# Editing a minibinder against a Bradyrhizobium DUF6894 protein

The starting design was an 89-residue minibinder that lay across strands, loops and a helix of its target, a DUF6894 domain-containing protein from Bradyrhizobium. All structures and binding changes here were computed, not measured.

Target sequence: MQRYYFPMIHNGRLQPDGEGEMFGSADLASQYGASVARDIGGDPDYDRVSETVVLVFDGEGAEIARHVVQGD

Starting design: QKRVYVRAANYRKDKKTNELVFQRLRVLVDTSGGKPTAIVSPADDPDKIVLKAEISPADAEAFLKAAEAEQPVVIRIDPEKNLLKVVSQ

A model of the two together, with the target as the first chain:
């Protein structure tokens, strides 16, 4: 189990994740990050011109994945 | 017959600020009856009920799998309508 963090870049602005979530592997954390990106893009209020990327960092500060939000 | 707690999160966009809002939640899932149900609370205040909803068998299975794996689940909620949906992977 290791703590992973899910900061987001939203329209060029960083929204940090100071709390994070525990996962048993980097693959599980990345899949969670993908689910976050999918939920954001599926929100009816999501602005189609918005650009959002969900980042995944491990507990050592390394970026292990990124997921570009796709609008519906 | 089975009652489990699951860590969950809800993400939504604030229309006024265009910022993403994040809320950590705790979900009590009860599959003992004819229809599965979920009770959602803030992660830091489990005695407060945000909503109670019937959930689909597929969403109940997703919660049960997440609880067994000690993994959080992304959900979408509408407390005014007592609606909850698990965001699929």
């Amino acid at each position: 189990m290791q703590r992973y963090y899910f900061p987001m870049i939203h329209n060029g602005r960083l929204q940090p994740d100071g709390e994070g979530e525990m996962f048993g592997s980097a693959d599980l954390a990345s899949q969670y990050g993908a689910s976050v990106a999918r939920d954001i893009g599926g929100d009816p209020d999501y602005d189609r011109v918005s650009e959002t990327v969900v980042l995944v960092f491990d507990g050592e500060g390394a970026e292990i994945a990124r997921h570009v939000v796709q609008g519906d | 017959q089975k009652r489990v707690y699951v860590r969950a999160a809800n993400y939504r966009k604030d229309k006024k600020t265009n910022e993403l809002v994040f809320q950590r939640l705790r979900v009590l899932v009860d599959t003992s009856g004819g229809k599965p149900t979920a009770i959602v609370s803030p992660a830091d205040d489990p005695d407060k009920i945000v909503l109670k909803a019937e959930i689909s068998p597929a969403d109940a299975e997703a919660f049960l799998k997440a609880a067994e794996a000690e993994q959080p689940v992304v959900i979408r909620i509408d407390p005014e309508k007592n609606l909850l949906k698990v965001v699929s992977q």

The binder's Arg7 formed a salt bridge with target Glu21, and its Arg24 paired with target Asp17, Glu19 and Glu21. Binder Tyr11 rested on the target's Met8 and Val36, and Leu20 on its Met8, His10 and Ile40. The binder's Pro72 sat against target Glu21, Phe23 and Tyr32, while its Val74 lay along the helix at Tyr32, Ser35, Val36 and Asp39.

## P72R and V87P

Introducing P72R and V87P lowered the predicted affinity. The mutant could not be placed reliably, so its contacts are unknown. Binder Pro72 had offered a compact ring to the target's aromatics, and Val87 had touched target Asp39. Either a long, charged arginine or a newly constrained backbone could have interfered.

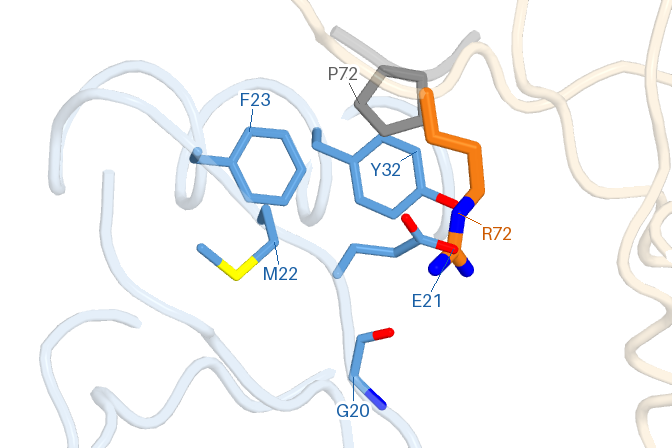
P72R laid onto the earlier design's pose, with the old side chain gray, the new one orange and target residues, including Glu21, Phe23 and Tyr32, blue. Only one of the repeated predictions is pictured each time, with dashes for its possible hydrogen bonds; only those that persist from model to model count as bonds in the text.

## E19R and P72R

Pairing E19R with P72R underperformed the running best in the model, and no dependable pose emerged. Binder Glu19 had only grazed target His10 and Gln15, so suspicion fell on the recurring P72R, though it was not isolated.

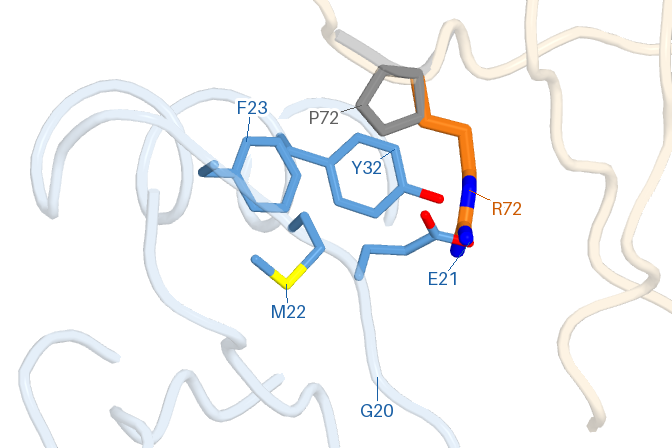
P72R overlaid on the earlier pose, near target Glu21, Phe23 and Tyr32.

## Y11F and P72D

With Y11F and P72D applied, binding was expected to weaken. The pose was uncertain. Phenylalanine kept the ring that had met target Met8 and Val36 but lacked its hydroxyl, while aspartate may have brought negative charge too near target Glu21.

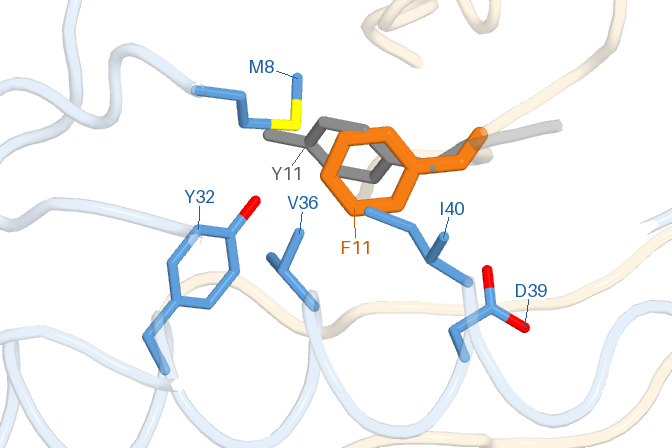
Y11F overlaid on the earlier pose, near target Met8, Val36 and Asp39.

## R7H and V87R

R7H with V87R weakened predicted affinity and left the placement unresolved. Histidine, short and mostly neutral, is a poor substitute for arginine in a salt bridge to target Glu21. Arg87 might have paired with target Asp39, but no such gain could be established.

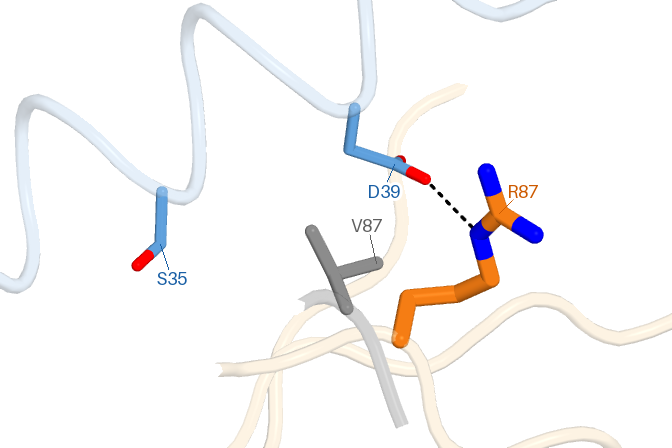
V87R beside target Ser35 and Asp39.

## R24Y and V74F

Introducing R24Y and V74F reduced the computed affinity, with no trustworthy complex to inspect. Tyrosine removed the positive charge facing the target's acidic cluster, and phenylalanine may have been too bulky where valine had fitted against the helix.

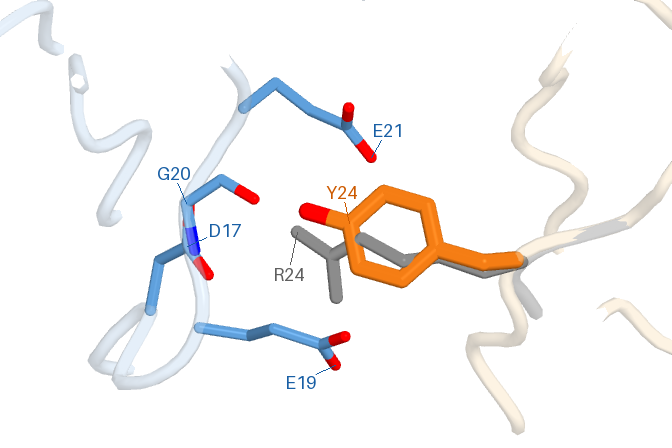
R24Y overlaid on the earlier pose, near target Asp17, Glu19 and Glu21.

## R24H and V74N

The mutant carrying R24H and V74N fell below the running best in the prediction. Its pose was again doubtful. Histidine lacks arginine's reach, and asparagine put a polar amide where target Tyr32 and Val36 had met a hydrocarbon.

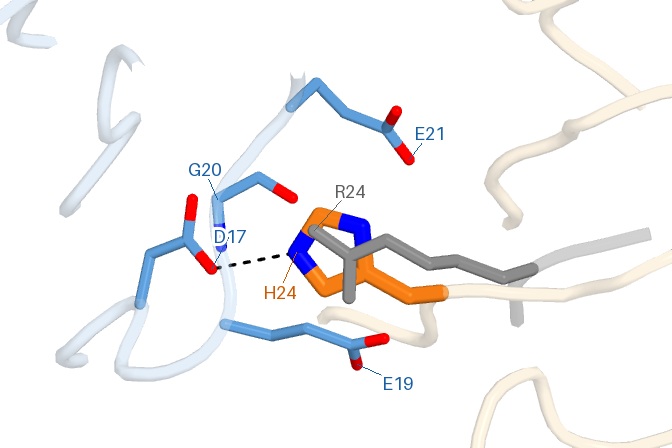
R24H beside target Asp17, Glu19 and Glu21.

## R7A and Y11F

Once R7A and Y11F were applied, the modelled association weakened and no pose was convincing. Alanine cannot form a salt bridge with target Glu21, which seems the simpler explanation, but the missing tyrosine hydroxyl may also have mattered.

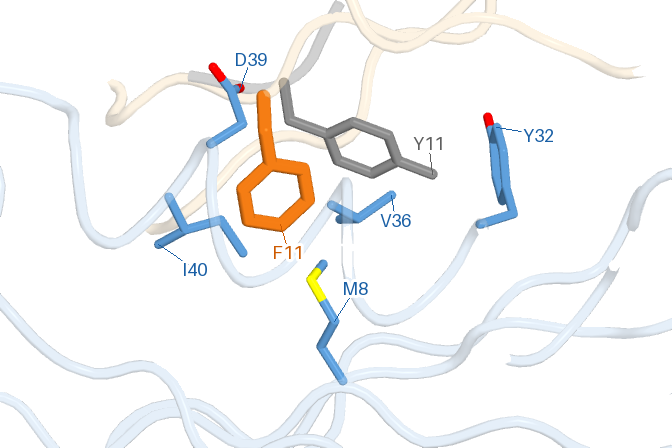
Y11F among target Met8, Val36, Asp39 and Ile40.

## R24Q and P72Y

R24Q with P72Y cost predicted affinity, and the binder found no settled position. Glutamine can donate hydrogen bonds but offers the target's carboxylates no countercharge. Tyrosine, though a plausible partner for target Phe23 and Tyr32, needs much more room than proline.

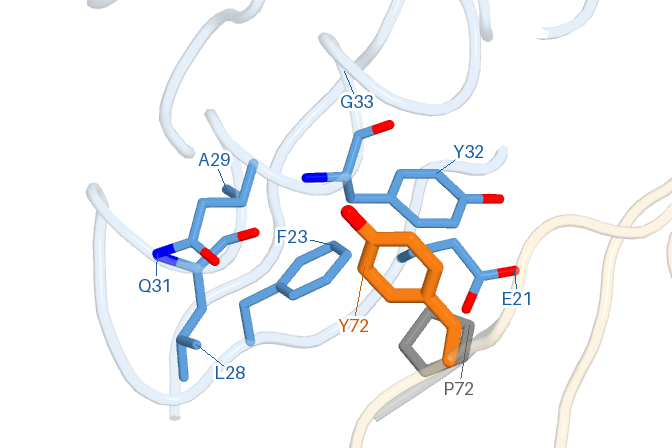
P72Y overlaid on the earlier pose, near target Phe23, Leu28 and Tyr32.

## E19V and P72L

Introducing E19V and P72L lowered the expected affinity, without a reliable structure. Binder position 19 had been peripheral, and leucine kept position 72 nonpolar. That hinted that proline's shape or backbone restraint mattered beyond its hydrophobicity.

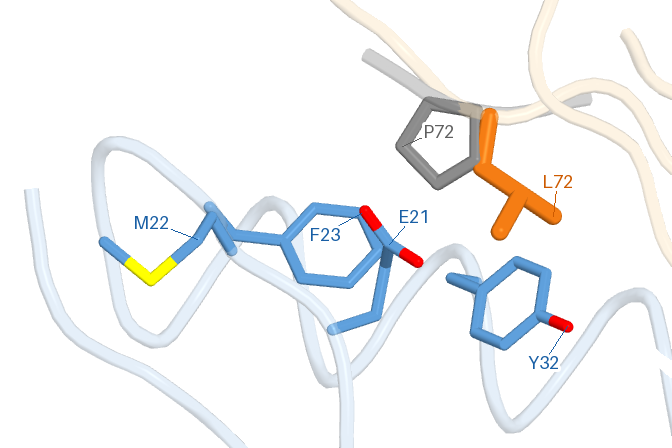
P72L beside target Glu21, Phe23 and Tyr32.

## L20N and V73Q

The combination of L20N and V73Q roughly matched the running best in the model and was not carried forward. Binder Asn20 no longer leaned on target His10, but kept the packing with Met8 and Ile40 and the backbone hydrogen bond to Gln15. Binder Gln73, like the valine, only brushed target Tyr32. Position 20 apparently tolerated a polar residue of similar size.

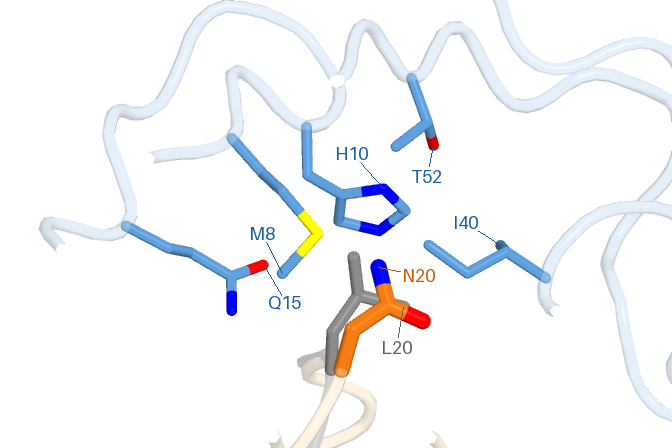
L20N among target Met8, His10, Gln15 and Ile40.

## R24P and E70Q

With R24P and E70Q in place, binding was predicted to weaken, and the arrangement was uncertain. Proline removed the charge at binder position 24 and could have disturbed its strand. Binder Glu70 had made only glancing contact with target Met1 and Met22.

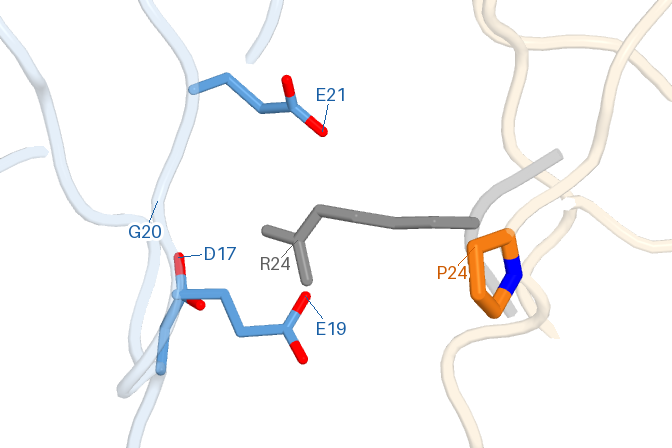
R24P beside target Asp17, Glu19, Gly20 and Glu21.

## R7F and R24N

R7F with R24N weakened the computed affinity and gave no credible pose. Both arginines that had paired with target Glu21 were gone, presumably leaving that acidic patch without a countercharge.

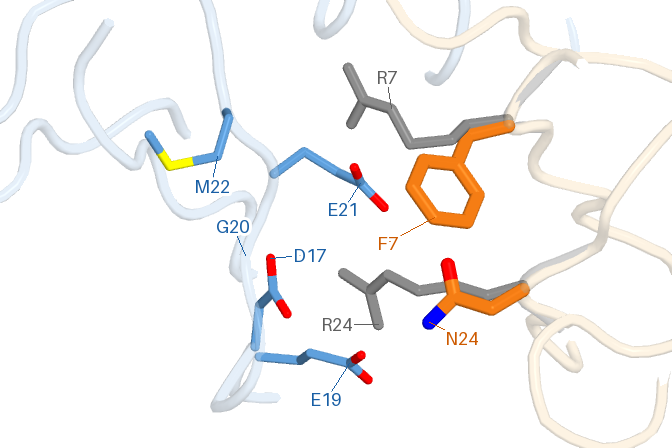
R7F and R24N overlaid on the earlier pose, near target Asp17, Glu19 and Glu21.

## R7D and K13R

Introducing R7D and K13R lowered the predicted affinity, and the complex could not be modelled with confidence. Aspartate at binder position 7 probably repelled target Glu21. Binder Lys13 had only skimmed the target loop around Asp43 and Asp45, and whether arginine did more there could not be seen.

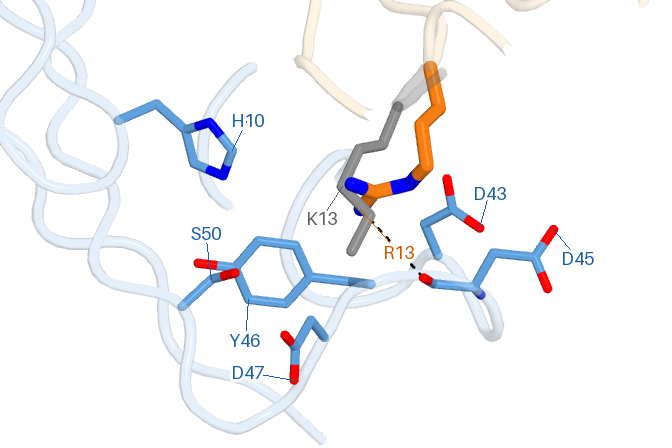
K13R near target Asp43, Asp45, Tyr46 and Asp47.

## K13N and L20I

The mutant with K13N and L20I far outperformed the running best in the prediction, and both edits were carried forward. Where lysine had hardly engaged, binder Asn13 made a backbone hydrogen bond to target Asp43 and nestled against Asp45 and Tyr46. Binder Ile20 kept leucine's contacts and also reached target Tyr46.

Both edits thus converged on Tyr46. The shorter asparagine may have let the target loop sit closer, and β-branched isoleucine suits a strand, but their contributions could not be separated.

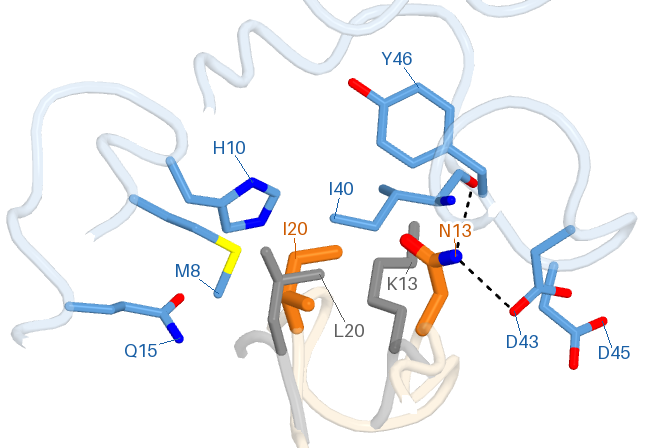
K13N and L20I with target Met8, His10, Ile40, Asp43, Asp45 and Tyr46.

## Q71A and I75V

When Q71A and I75V were applied, modelled binding strengthened greatly, and this mutant became the running best. Binder Ala71 kept target Phe23 but gave up Leu28, and Val75 stayed as marginal to target Asp39 as isoleucine had been.

The new contacts lay elsewhere. Binder Tyr11 left target Met8 and gained a backbone hydrogen bond to Asp39, while binder Val87 settled against target Ser35 and Arg38. Trimming the side chains may have reseated the binder on the helix, though the local contacts do not explain so large a gain.

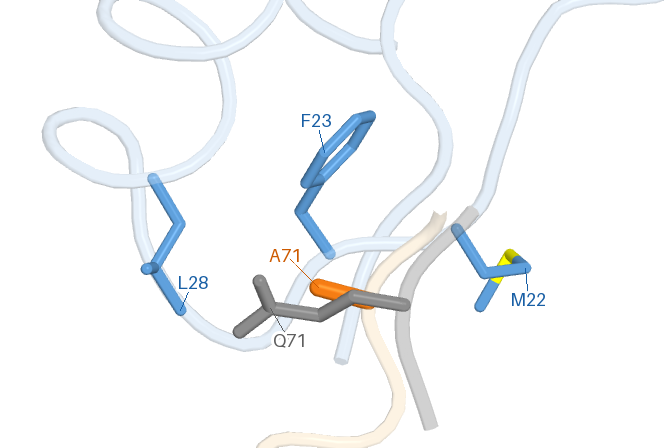
Q71A beside target Met22, Phe23 and Leu28.

## R12Q and P72F

R12Q with P72F sharply weakened predicted affinity and left no reliable pose. Binder Arg12 had scarcely touched target Asp43, although its charge could have helped near that acidic loop. Phenylalanine was another departure from the compact proline.

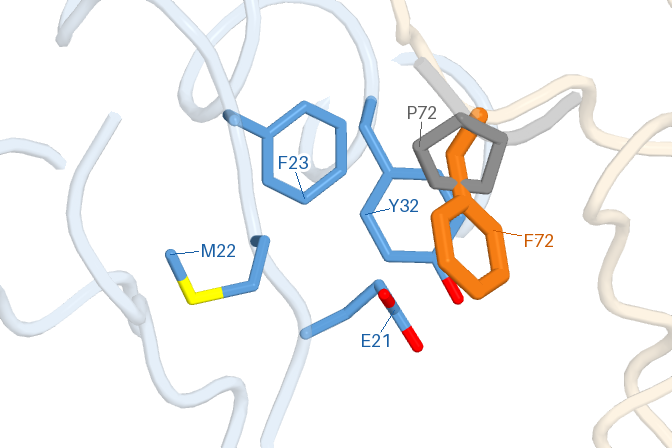
P72F beside target Glu21, Phe23 and Tyr32.

## P72F and V73Y

Introducing P72F and V73Y greatly lowered the computed affinity. Binder Phe72 still met target Glu21, Phe23 and Tyr32, while Tyr73 made no lasting contact. Other contacts slipped, however: binder Ala71 lost target Phe23, Val87 lost target Ser35, and Arg24 lost its hydrogen bond to the backbone of target Gly20. The added bulk may have shifted the binder out of its close fit.

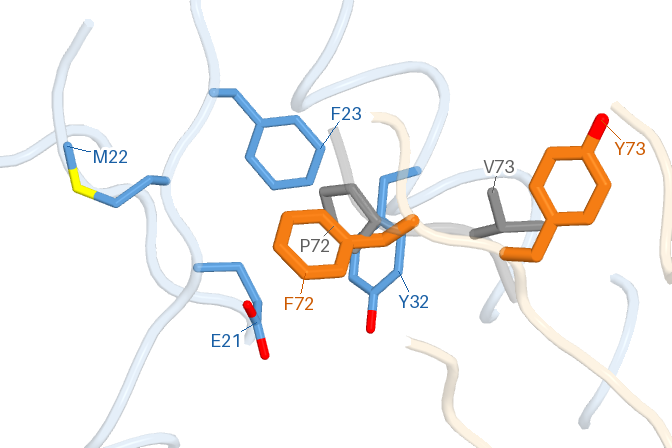
P72F and V73Y near target Glu21, Phe23 and Tyr32.

## E70L and V74G

The mutant bearing E70L and V74G trailed the running best in the model. Binder Glu70 had by now come to rest on target Met1, which leucine did not hold. Glycine gave up valine's packing along the helix, leaving only a faint touch on target Asp39.

Binder Tyr11 regained target Met8 but lost its bond to Asp39. Binder Arg24 packed against target Gly20 instead of Glu19 and lost its hydrogen bond there. The emptied space at position 74 was a likely cause, though not an isolated one.

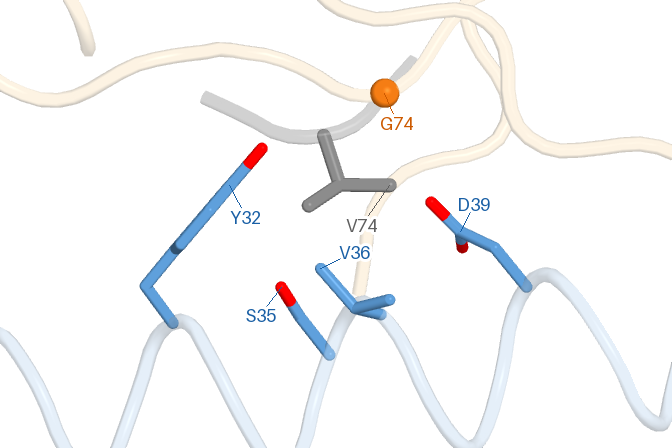
V74G facing target Tyr32, Ser35, Val36 and Asp39.

## R7K and E70D

With R7K and E70D applied, binding was expected to weaken greatly. Binder Arg7 had paired with target Glu21 and, in the running best, also hydrogen-bonded to the Met22 backbone. Lysine kept the charge but made neither interaction. The shorter Asp70 only grazed target Met1 and Met22, and a new contact between binder Arg76 and target Gly42 did not compensate. Both edits preserved charge, so reach and geometry probably mattered too.

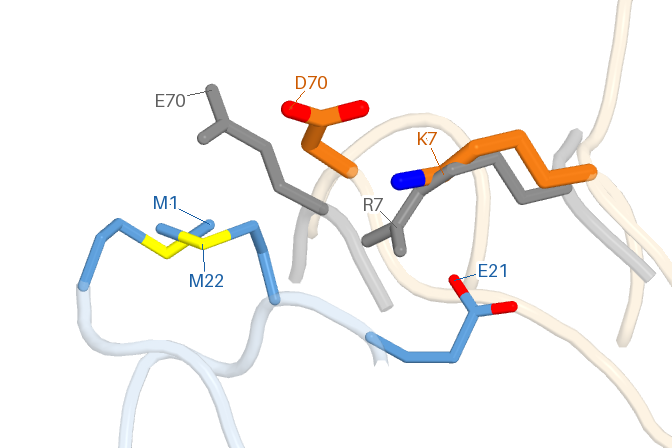
R7K and E70D near target Met1, Glu21 and Met22.

## What this target wants from a binder

The best design overall carried K13N, L20I, Q71A and I75V. It was predicted to bind far better than the start, with a confidently modelled interface.

Final design: QKRVYVRAANYRNDKKTNEIVFQRLRVLVDTSGGKPTAIVSPADDPDKIVLKAEISPADAEAFLKAAEAEAPVVVRIDPEKNLLKVVSQ

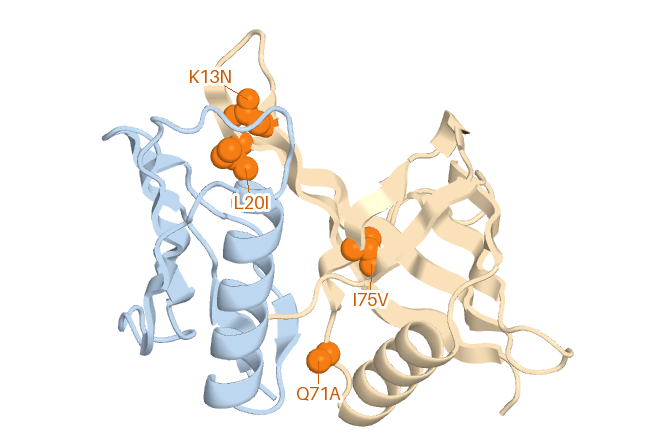
The final complex, with the target pale blue, the binder pale orange and the side chains that differ from the start as orange spheres.

Because edits came in pairs, preferences at single positions remain inferences. The predictions favored arginine at binder positions 7 and 24, facing the target's Asp17, Glu19 and Glu21 and donating hydrogen bonds to the neighboring backbone. They favored compact nonpolar residues at 71, 72 and 74, namely alanine, proline and valine, against target Phe23, Tyr32 and the helix, with valine at 75. Around target Tyr46 they favored asparagine at 13 together with isoleucine at 20, although 20 seemed fairly tolerant.

Binder Tyr11, Arg76 and the tail from Val87 to Gln89 also held the helix, while Lys15 paired with target Asp45 and Glu70 rested on target Met1. Of these, Lys15, Arg76, Ser88 and Gln89 were never varied.

The predictions argued against replacing Arg7 or Arg24, even with lysine at 7, against exchanging Pro72, and against making Val74 larger, polar or smaller. They favored a close fit of modest side chains, with arginines placed to reach the target's acidic patch.